The starting design was a 123-residue nanobody (VHH) set against a helix-turn-helix domain-containing protein. Its CDR3 ran alongside a target strand, while CDR2 spread over the neighbouring loops and a helix.

Target sequence: MPAQQKETEHPGLAQVQFLTVAEVATLMRVSKMTVYRLVHSGEMPAVRVGKSFRVPEKAVHAYLENAYYDAG

Starting nanobody: QVQLVESGGGLVQAGGSLRLSCAASGRTSSITGMAWFRQAPGKEREFVAAVFKQGVTLYADSVKGRFTISRDNAKNTVFLQMNSLKPEDTAVYYCAAGTNGRDVTYEDYYHYWGQGTQVTVSS

Predicted complex (target, then binder):
Amino acid sequence: MPAQQKETEHPGLAQVQFLTVAEVATLMRVSKMTVYRLVHSGEMPAVRVGKSFRVPEKAVHAYLENAYYDAG
Amino acid sequence: QVQLVESGGGLVQAGGSLRLSCAASGRTSSITGMAWFRQAPGKEREFVAAVFKQGVTLYADSVKGRFTISRDNAKNTVFLQMNSLKPEDTAVYYCAAGTNGRDVTYEDYYHYWGQGTQVTVSS
């Protein structure tokens, strides 16, 4: 197998709680498509677990806090 | 346009500690995350740890609890504190900086790479 395809262990970090795309969309009150766009653009960090994505909960909260103050 | 310079590698006995540094310069405003990868002889390069501007950190299972990634207030320097080192941690460690992508543990998220610094852990 090519070297680039080996991989990625998804870390079970004690201090990081992950959310699914659906959970993020619900929390932010936006569509799943909006969440996918944020992930693709780099505005929202994510990791792949199988065929799906997980987003650190702290990243969602930090995003919302910045958006609130910018609108403010 | 972004340059990454690693330092802090060296030779250490098993159980010891090292602290790696990575300084970023140039057009750093587009960077959304910084990470360390490593490559042992005869093996593929693998994700070690990352930190993002939201303060979120991620670690590979193999280093969880032993390594700590952190970022300076300057935002352009990242550190990897490596404790309880084992011979299997022997590798060239690369600093990487990314701007976008779908999986932050995968190499194609990271567009800028340092030259690497050797870490050797003797038994």

Numbering is sequential along each chain, with no antibody scheme applied. In CDR2, F52 lay on target P45, Q54 hydrogen-bonded to the backbone of target E43, V56 rested on target P56, K58 and A59, and L58 covered target V16 and F18. In CDR3, D103 and V104 hydrogen-bonded to the target backbone at R48 and A46.

All structures and binding outcomes here were computed, and none was measured. Each step changed the best design so far, called the template.

## Step 1: position 56

With V to I at position 56, predicted binding resembled the template's. The longer CDR2 side chain still lay against target K58 and A59 but no longer against P56. The extra carbon apparently bought nothing, and valine stayed.

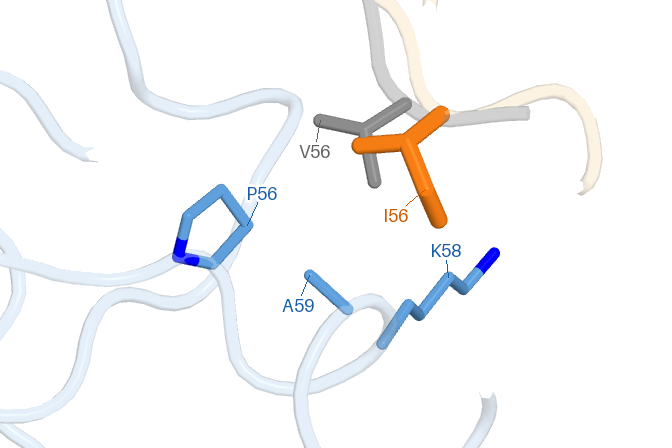
V to I at 56 beside target P56, K58 and A59, with the old side chain gray, the new one orange and target residues blue. Throughout, dashed lines are the polar contacts of just the one model drawn; the text counts only contacts that most of the models share.

## Step 2: position 59

Swapping Y to V at position 59 was predicted to leave binding much as it was. This CDR2 tyrosine had only grazed target L13. Valine made a main-chain hydrogen bond with target A14, but such a bond needs no particular side chain, and tyrosine was retained.

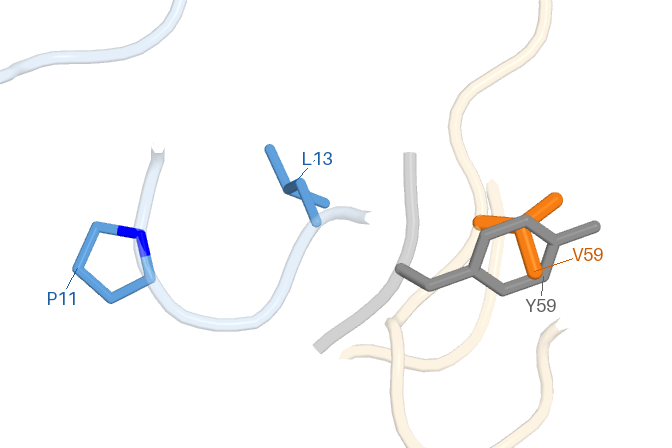
Y to V at 59, with target P11 and L13.

## Step 3: position 102

For R to G at position 102, predicted binding improved on the template. Arginine had leaned on target F53, whereas glycine only brushed V39, A46 and F53. Lost packing hardly explains a gain, but shedding a long side chain may have let CDR3 settle closer. G102 was carried forward.

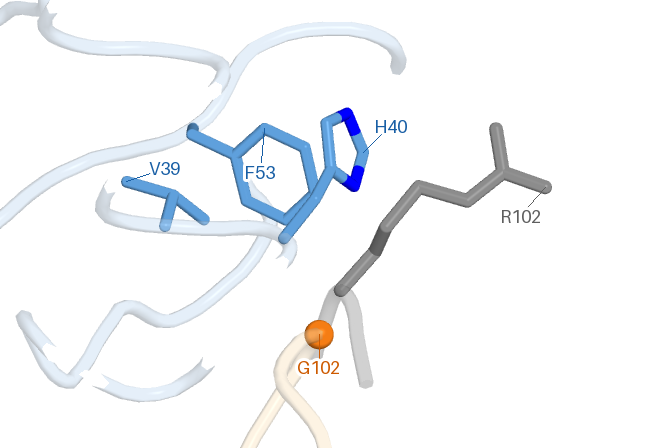
R to G at 102, near target V39, H40 and F53.

## Step 4: position 100

The variant with N to S at position 100 seemed, in the model, to bind about as strongly as the template. Both small polar residues skimmed target H40, S41 and G42, at the end of a helix. Neither had much purchase, and the template stood.

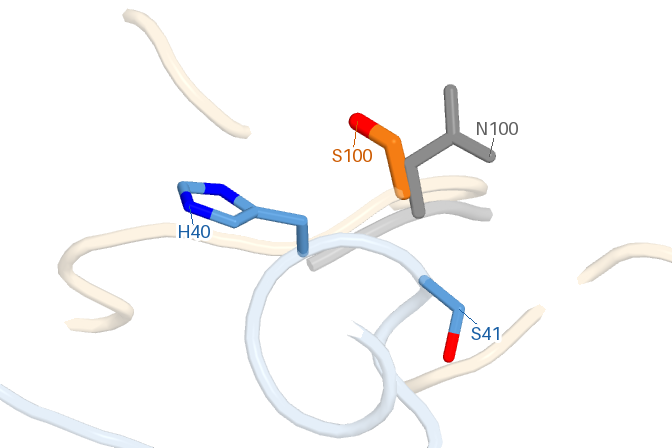
N to S at 100, next to target H40 and S41.

## Step 5: position 101

After G to S at position 101, predicted binding fell. This CDR3 glycine had made a main-chain hydrogen bond with target H40, and the serine variant could not be placed reliably. The loop may need glycine's small size or unusual backbone angles here, so it was kept.

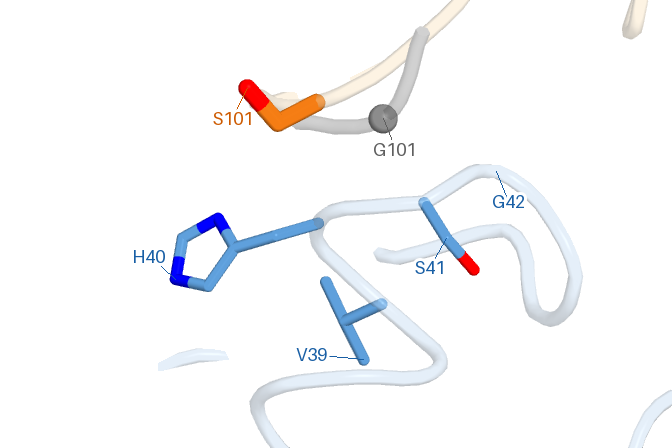
G to S at 101, alongside target V39 to G42.

## Step 6: position 52

The predicted outcome of F to H at position 52 was a gain in binding. Histidine kept a flat ring on target P45 and added a hydrogen bond to the backbone of target G42, which phenylalanine cannot make.

The pose shifted too. Binder K53 formed a salt bridge with target E43, while binder Q54 left target N66 and bonded to the E43 backbone. A ring that could both pack and hydrogen-bond probably suited this loop's exposed main chain. H52 joined the template.

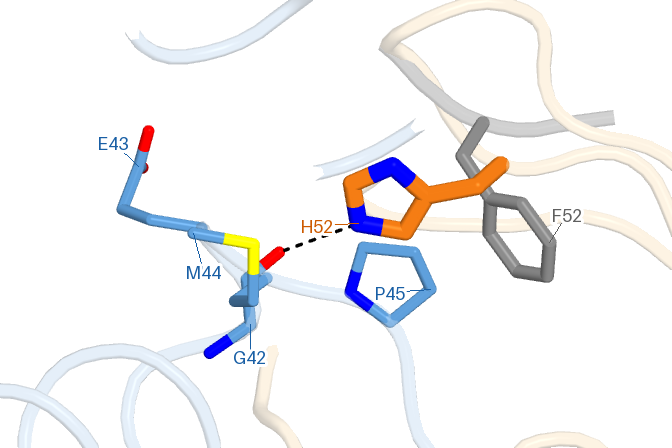
F to H at 52, against target G42, E43, M44 and P45.

## Step 7: positions 102 and 108

With G to Y at position 102 and D to E at position 108, predicted binding trailed the template's. G102 had by now made a main-chain hydrogen bond with target V39; tyrosine lacked it and merely grazed V39 and A46. E108 lost the aspartate's faint touch on target R48. Bulk at 102 was a plausible cause, though the swaps were not separated, and both were dropped.

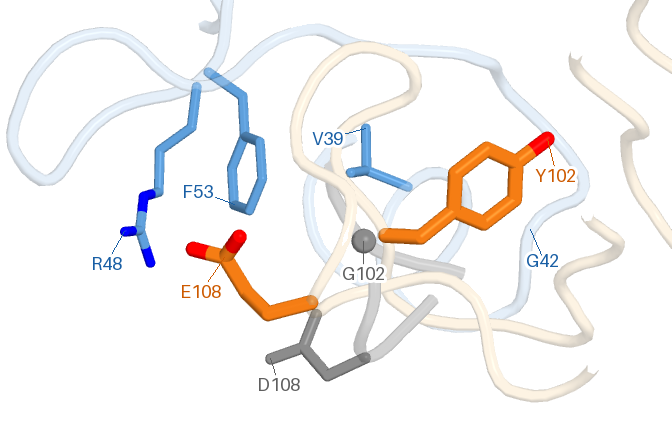
G to Y at 102 and D to E at 108, with target V39, G42, R48 and F53.

## Step 8: positions 57 and 103

Swapping T to K at position 57 and D to N at position 103 was expected to compromise binding severely. No dependable pose emerged. T57 had scarcely reached target V16, but D103 had lain along target V47 and R48, bonded to the latter's backbone. Removing an acid beside that arginine could have hurt, as could the added lysine. Neither was kept.

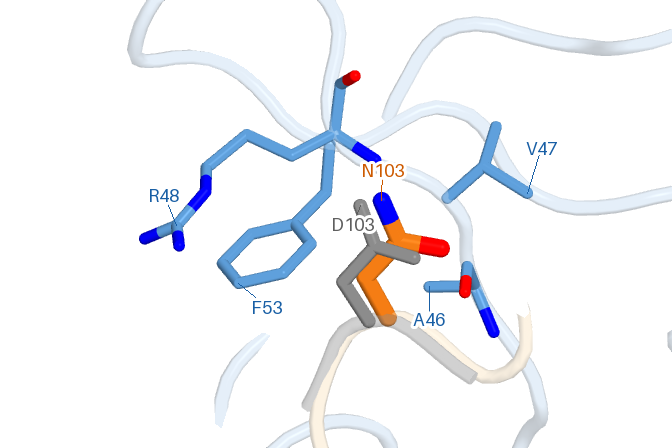
D to N at 103, by target A46, V47, R48 and F53.

## Step 9: position 52

For H to L at position 52, predicted binding deteriorated sharply, and the complex had no trustworthy arrangement. Leucine offers neither a flat ring for target P45 nor a donor for the G42 backbone. Hydrophobic bulk alone seemed insufficient, and histidine stayed.

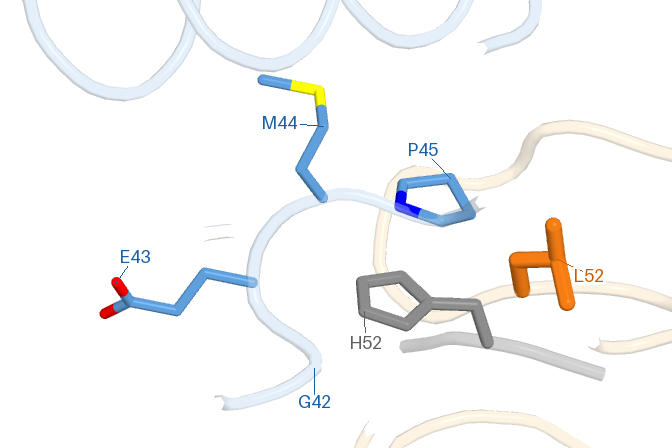
H to L at 52, with target G42 to P45.

## Step 10: position 109

The variant with Y to F at position 109 appeared, by prediction, to bind less strongly than the template. The CDR3 tyrosine had lightly touched target G42, and phenylalanine made no lasting contact. So faint a touch explains little; the hydroxyl may have supported the loop itself. Y109 remained.

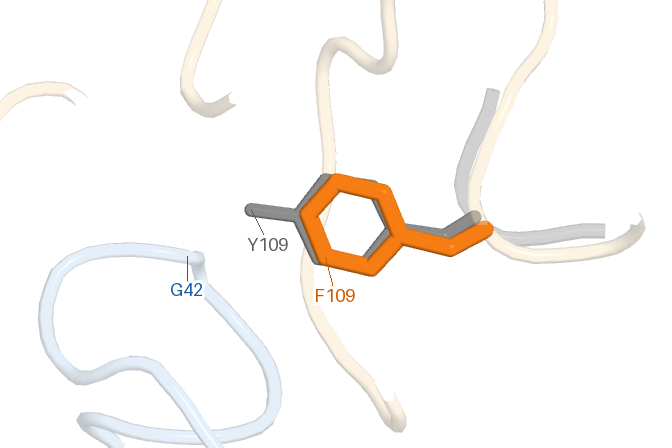
Y to F at 109, near target G42.

## Step 11: position 102

After G to D at position 102, predicted binding dropped steeply. Glycine had sat main chain to main chain with target V39, and the aspartate variant found no convincing pose. A carboxylate would be poorly accommodated among nonpolar target V39, A46 and F53. Since arginine and tyrosine designs also fared worse, lack of room was the simplest common reading. Glycine stayed.

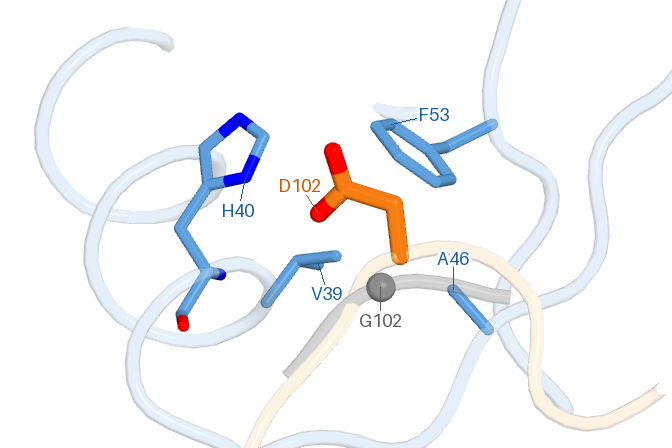
G to D at 102, laid onto the earlier design's pose, with target V39, H40, A46 and F53.

## Step 12: position 103

The computed outcome of D to Y at position 103 was a loss of binding. Tyrosine packed on target V39, A46 and F53, giving up aspartate's hold on V47 and R48. Binder G102 lost its bond to target V39, and binder L58 left target F18.

Binder F47, Y59 and D61 picked up contacts with the target loop from G12 to A14, but these apparently did not repay the disruption along CDR3. D103 was retained.

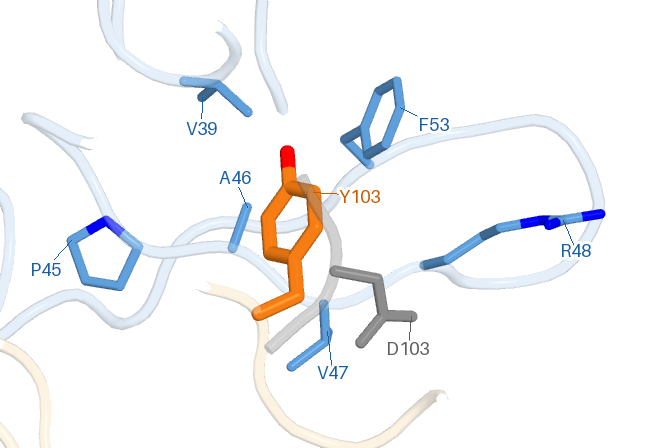
D to Y at 103, among target V39, A46, V47, R48 and F53.

## Step 13: positions 52 and 54

With H to F at position 52 and Q to N at position 54, predicted binding fell far behind the template's. Phenylalanine kept target P45 but lost the bond to G42. The shorter asparagine touched target A62, losing glutamine's contacts with E43 and Y63.

The salt bridge from binder K53 to target E43 also went, as did binder L58's packing on target F18, while contacts again appeared around target L13. The reversal at 52 probably contributed, given step 6, but asparagine's share was unknown. Both swaps were discarded.

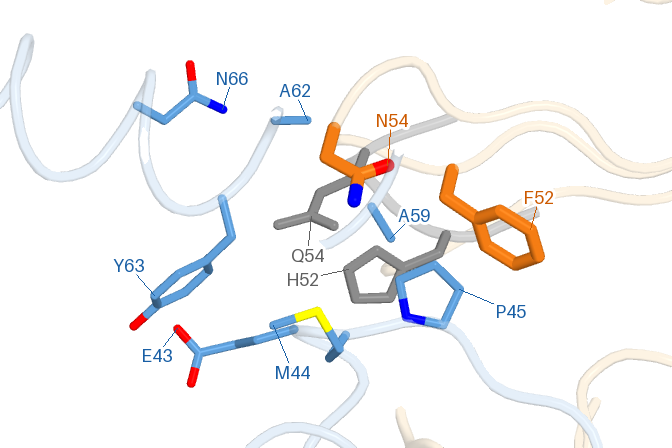
Q to N at 54 and H to F at 52, with target E43, P45, A62 and Y63.

## Step 14: positions 100 and 107

Swapping N to G at position 100 and E to P at position 107 was expected to improve binding. The contacts did not show why: glycine skimmed target H40 to G42 as asparagine had, and neither residue at 107 held the target. Glycine might ease a turn and proline might stiffen CDR3, but neither could be credited alone. Both entered the template.

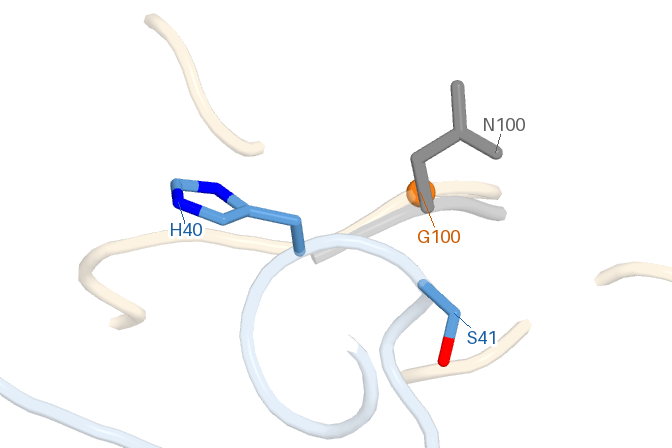
N to G at 100, beside target H40 and S41.

## Step 15: positions 59 and 101

For Y to E at position 59 and G to P at position 101, predicted binding deteriorated greatly. Glutamate lost the main-chain bond that Y59 now made with target A14. Proline, which has no amide hydrogen, rested on target H40 without glycine's hydrogen bond.

Binder G102 also lost its bond to target V39 and binder V56 slipped off target P56, although binder T57 gained a bond to target K58. This fitted a need for glycine at 101 without isolating it, and neither swap was kept.

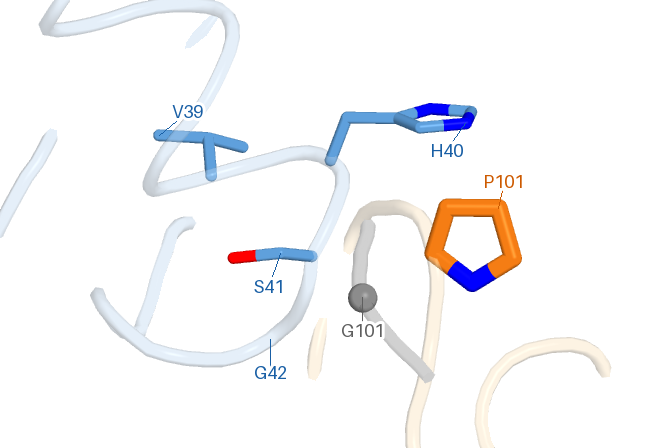
G to P at 101, against target V39 to G42.

## Step 16: position 54

The variant with Q to L at position 54 seemed, in the model, to bind more strongly than the template. In this template glutamine only brushed target E43, A62, Y63 and N66. Leucine settled onto A62 and Y63, where a methyl group and an aromatic ring probably suited it better than a polar amide. L54 was carried forward.

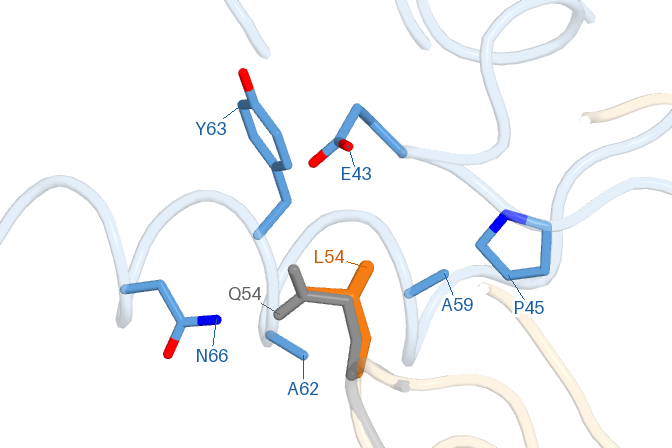
Q to L at 54, near target E43, A62, Y63 and N66.

## Step 17: position 34

After M to T at position 34, predicted binding was essentially unchanged. Neither residue made sustained contact with the target from this CDR1 position, and methionine stayed.

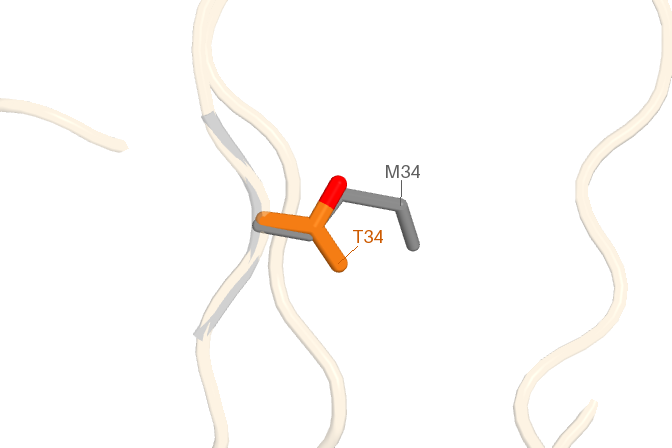
M to T at 34, with no target residue close enough to draw.

## Step 18: positions 52 and 59

The modelled outcome of H to K at position 52 and Y to H at position 59 was a large loss of binding, with no reliable pose. H52 had bonded to target G42 and packed on M44 and P45, whereas Y59 only grazed target G12 and L13. A flexible lysine in place of the ring was the likelier cause, though it was not tested alone. The template stood.

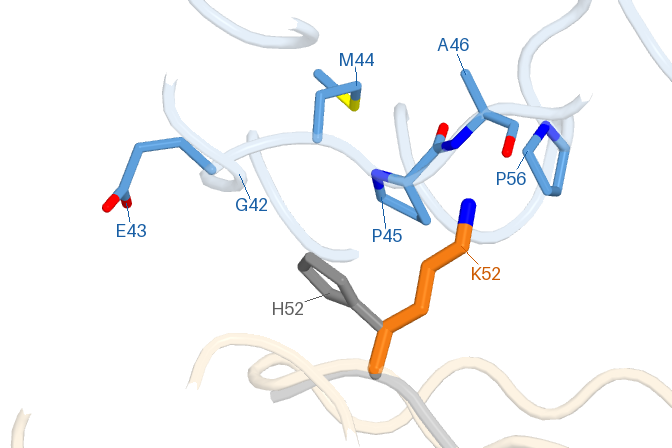
H to K at 52, laid onto the earlier design's pose, with target G42 to A46 and P56.

## Step 19: position 58

With L to W at position 58, predicted binding fell well short of the template's. Leucine had fitted against target V16 and F18. Tryptophan lay on target P45, V47 and P56 instead, and binder V104 lost its own contact with P45. The large ring seemed to abandon one patch and crowd a neighbour off another, so leucine remained.

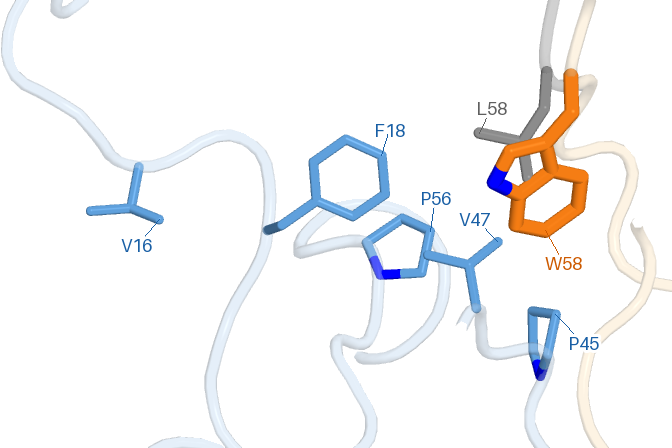
L to W at 58, among target V16, F18, P45, V47 and P56.

## The resulting design

The best design came from step 16, combining F to H at 52, Q to L at 54, N to G at 100, R to G at 102 and E to P at 107. Its predicted binding was far better than the start's, and its interface was modelled with confidence.

Final nanobody: QVQLVESGGGLVQAGGSLRLSCAASGRTSSITGMAWFRQAPGKEREFVAAVHKLGVTLYADSVKGRFTISRDNAKNTVFLQMNSLKPEDTAVYYCAAGTGGGDVTYPDYYHYWGQGTQVTVSS

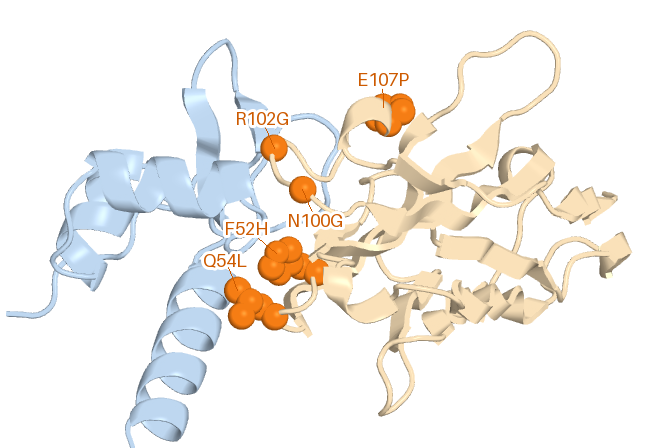
The whole final complex, with the target pale blue, the binder pale orange and side chains that differ from the start as orange spheres.

In CDR3, the predictions favored a close approach to the target's main chain: glycines at 101 and 102 bonded to target H40 and V39, aspartate at 103 against R48, and V104 paired with A46. They also favored keeping Y109 and adding G100 with P107, for reasons the contacts left open.

In CDR2, they favored histidine at 52, packing on target M44 and P45 while bonding to G42, with K53 paired to target E43. Medium-sized hydrophobic side chains suited the rest: leucine at 54 on target A62 and Y63, valine or isoleucine at 56 by target K58 and A59, and leucine at 58 on target V16 and F18. Framework F47, D61 and K64 met the target's G12 to Q15 loop, though none was varied.

The changes to avoid, on these predictions, were side chains at 101 or 102, replacement of H52, and large aromatics at 58 or 103, which found new packing at the expense of existing contacts.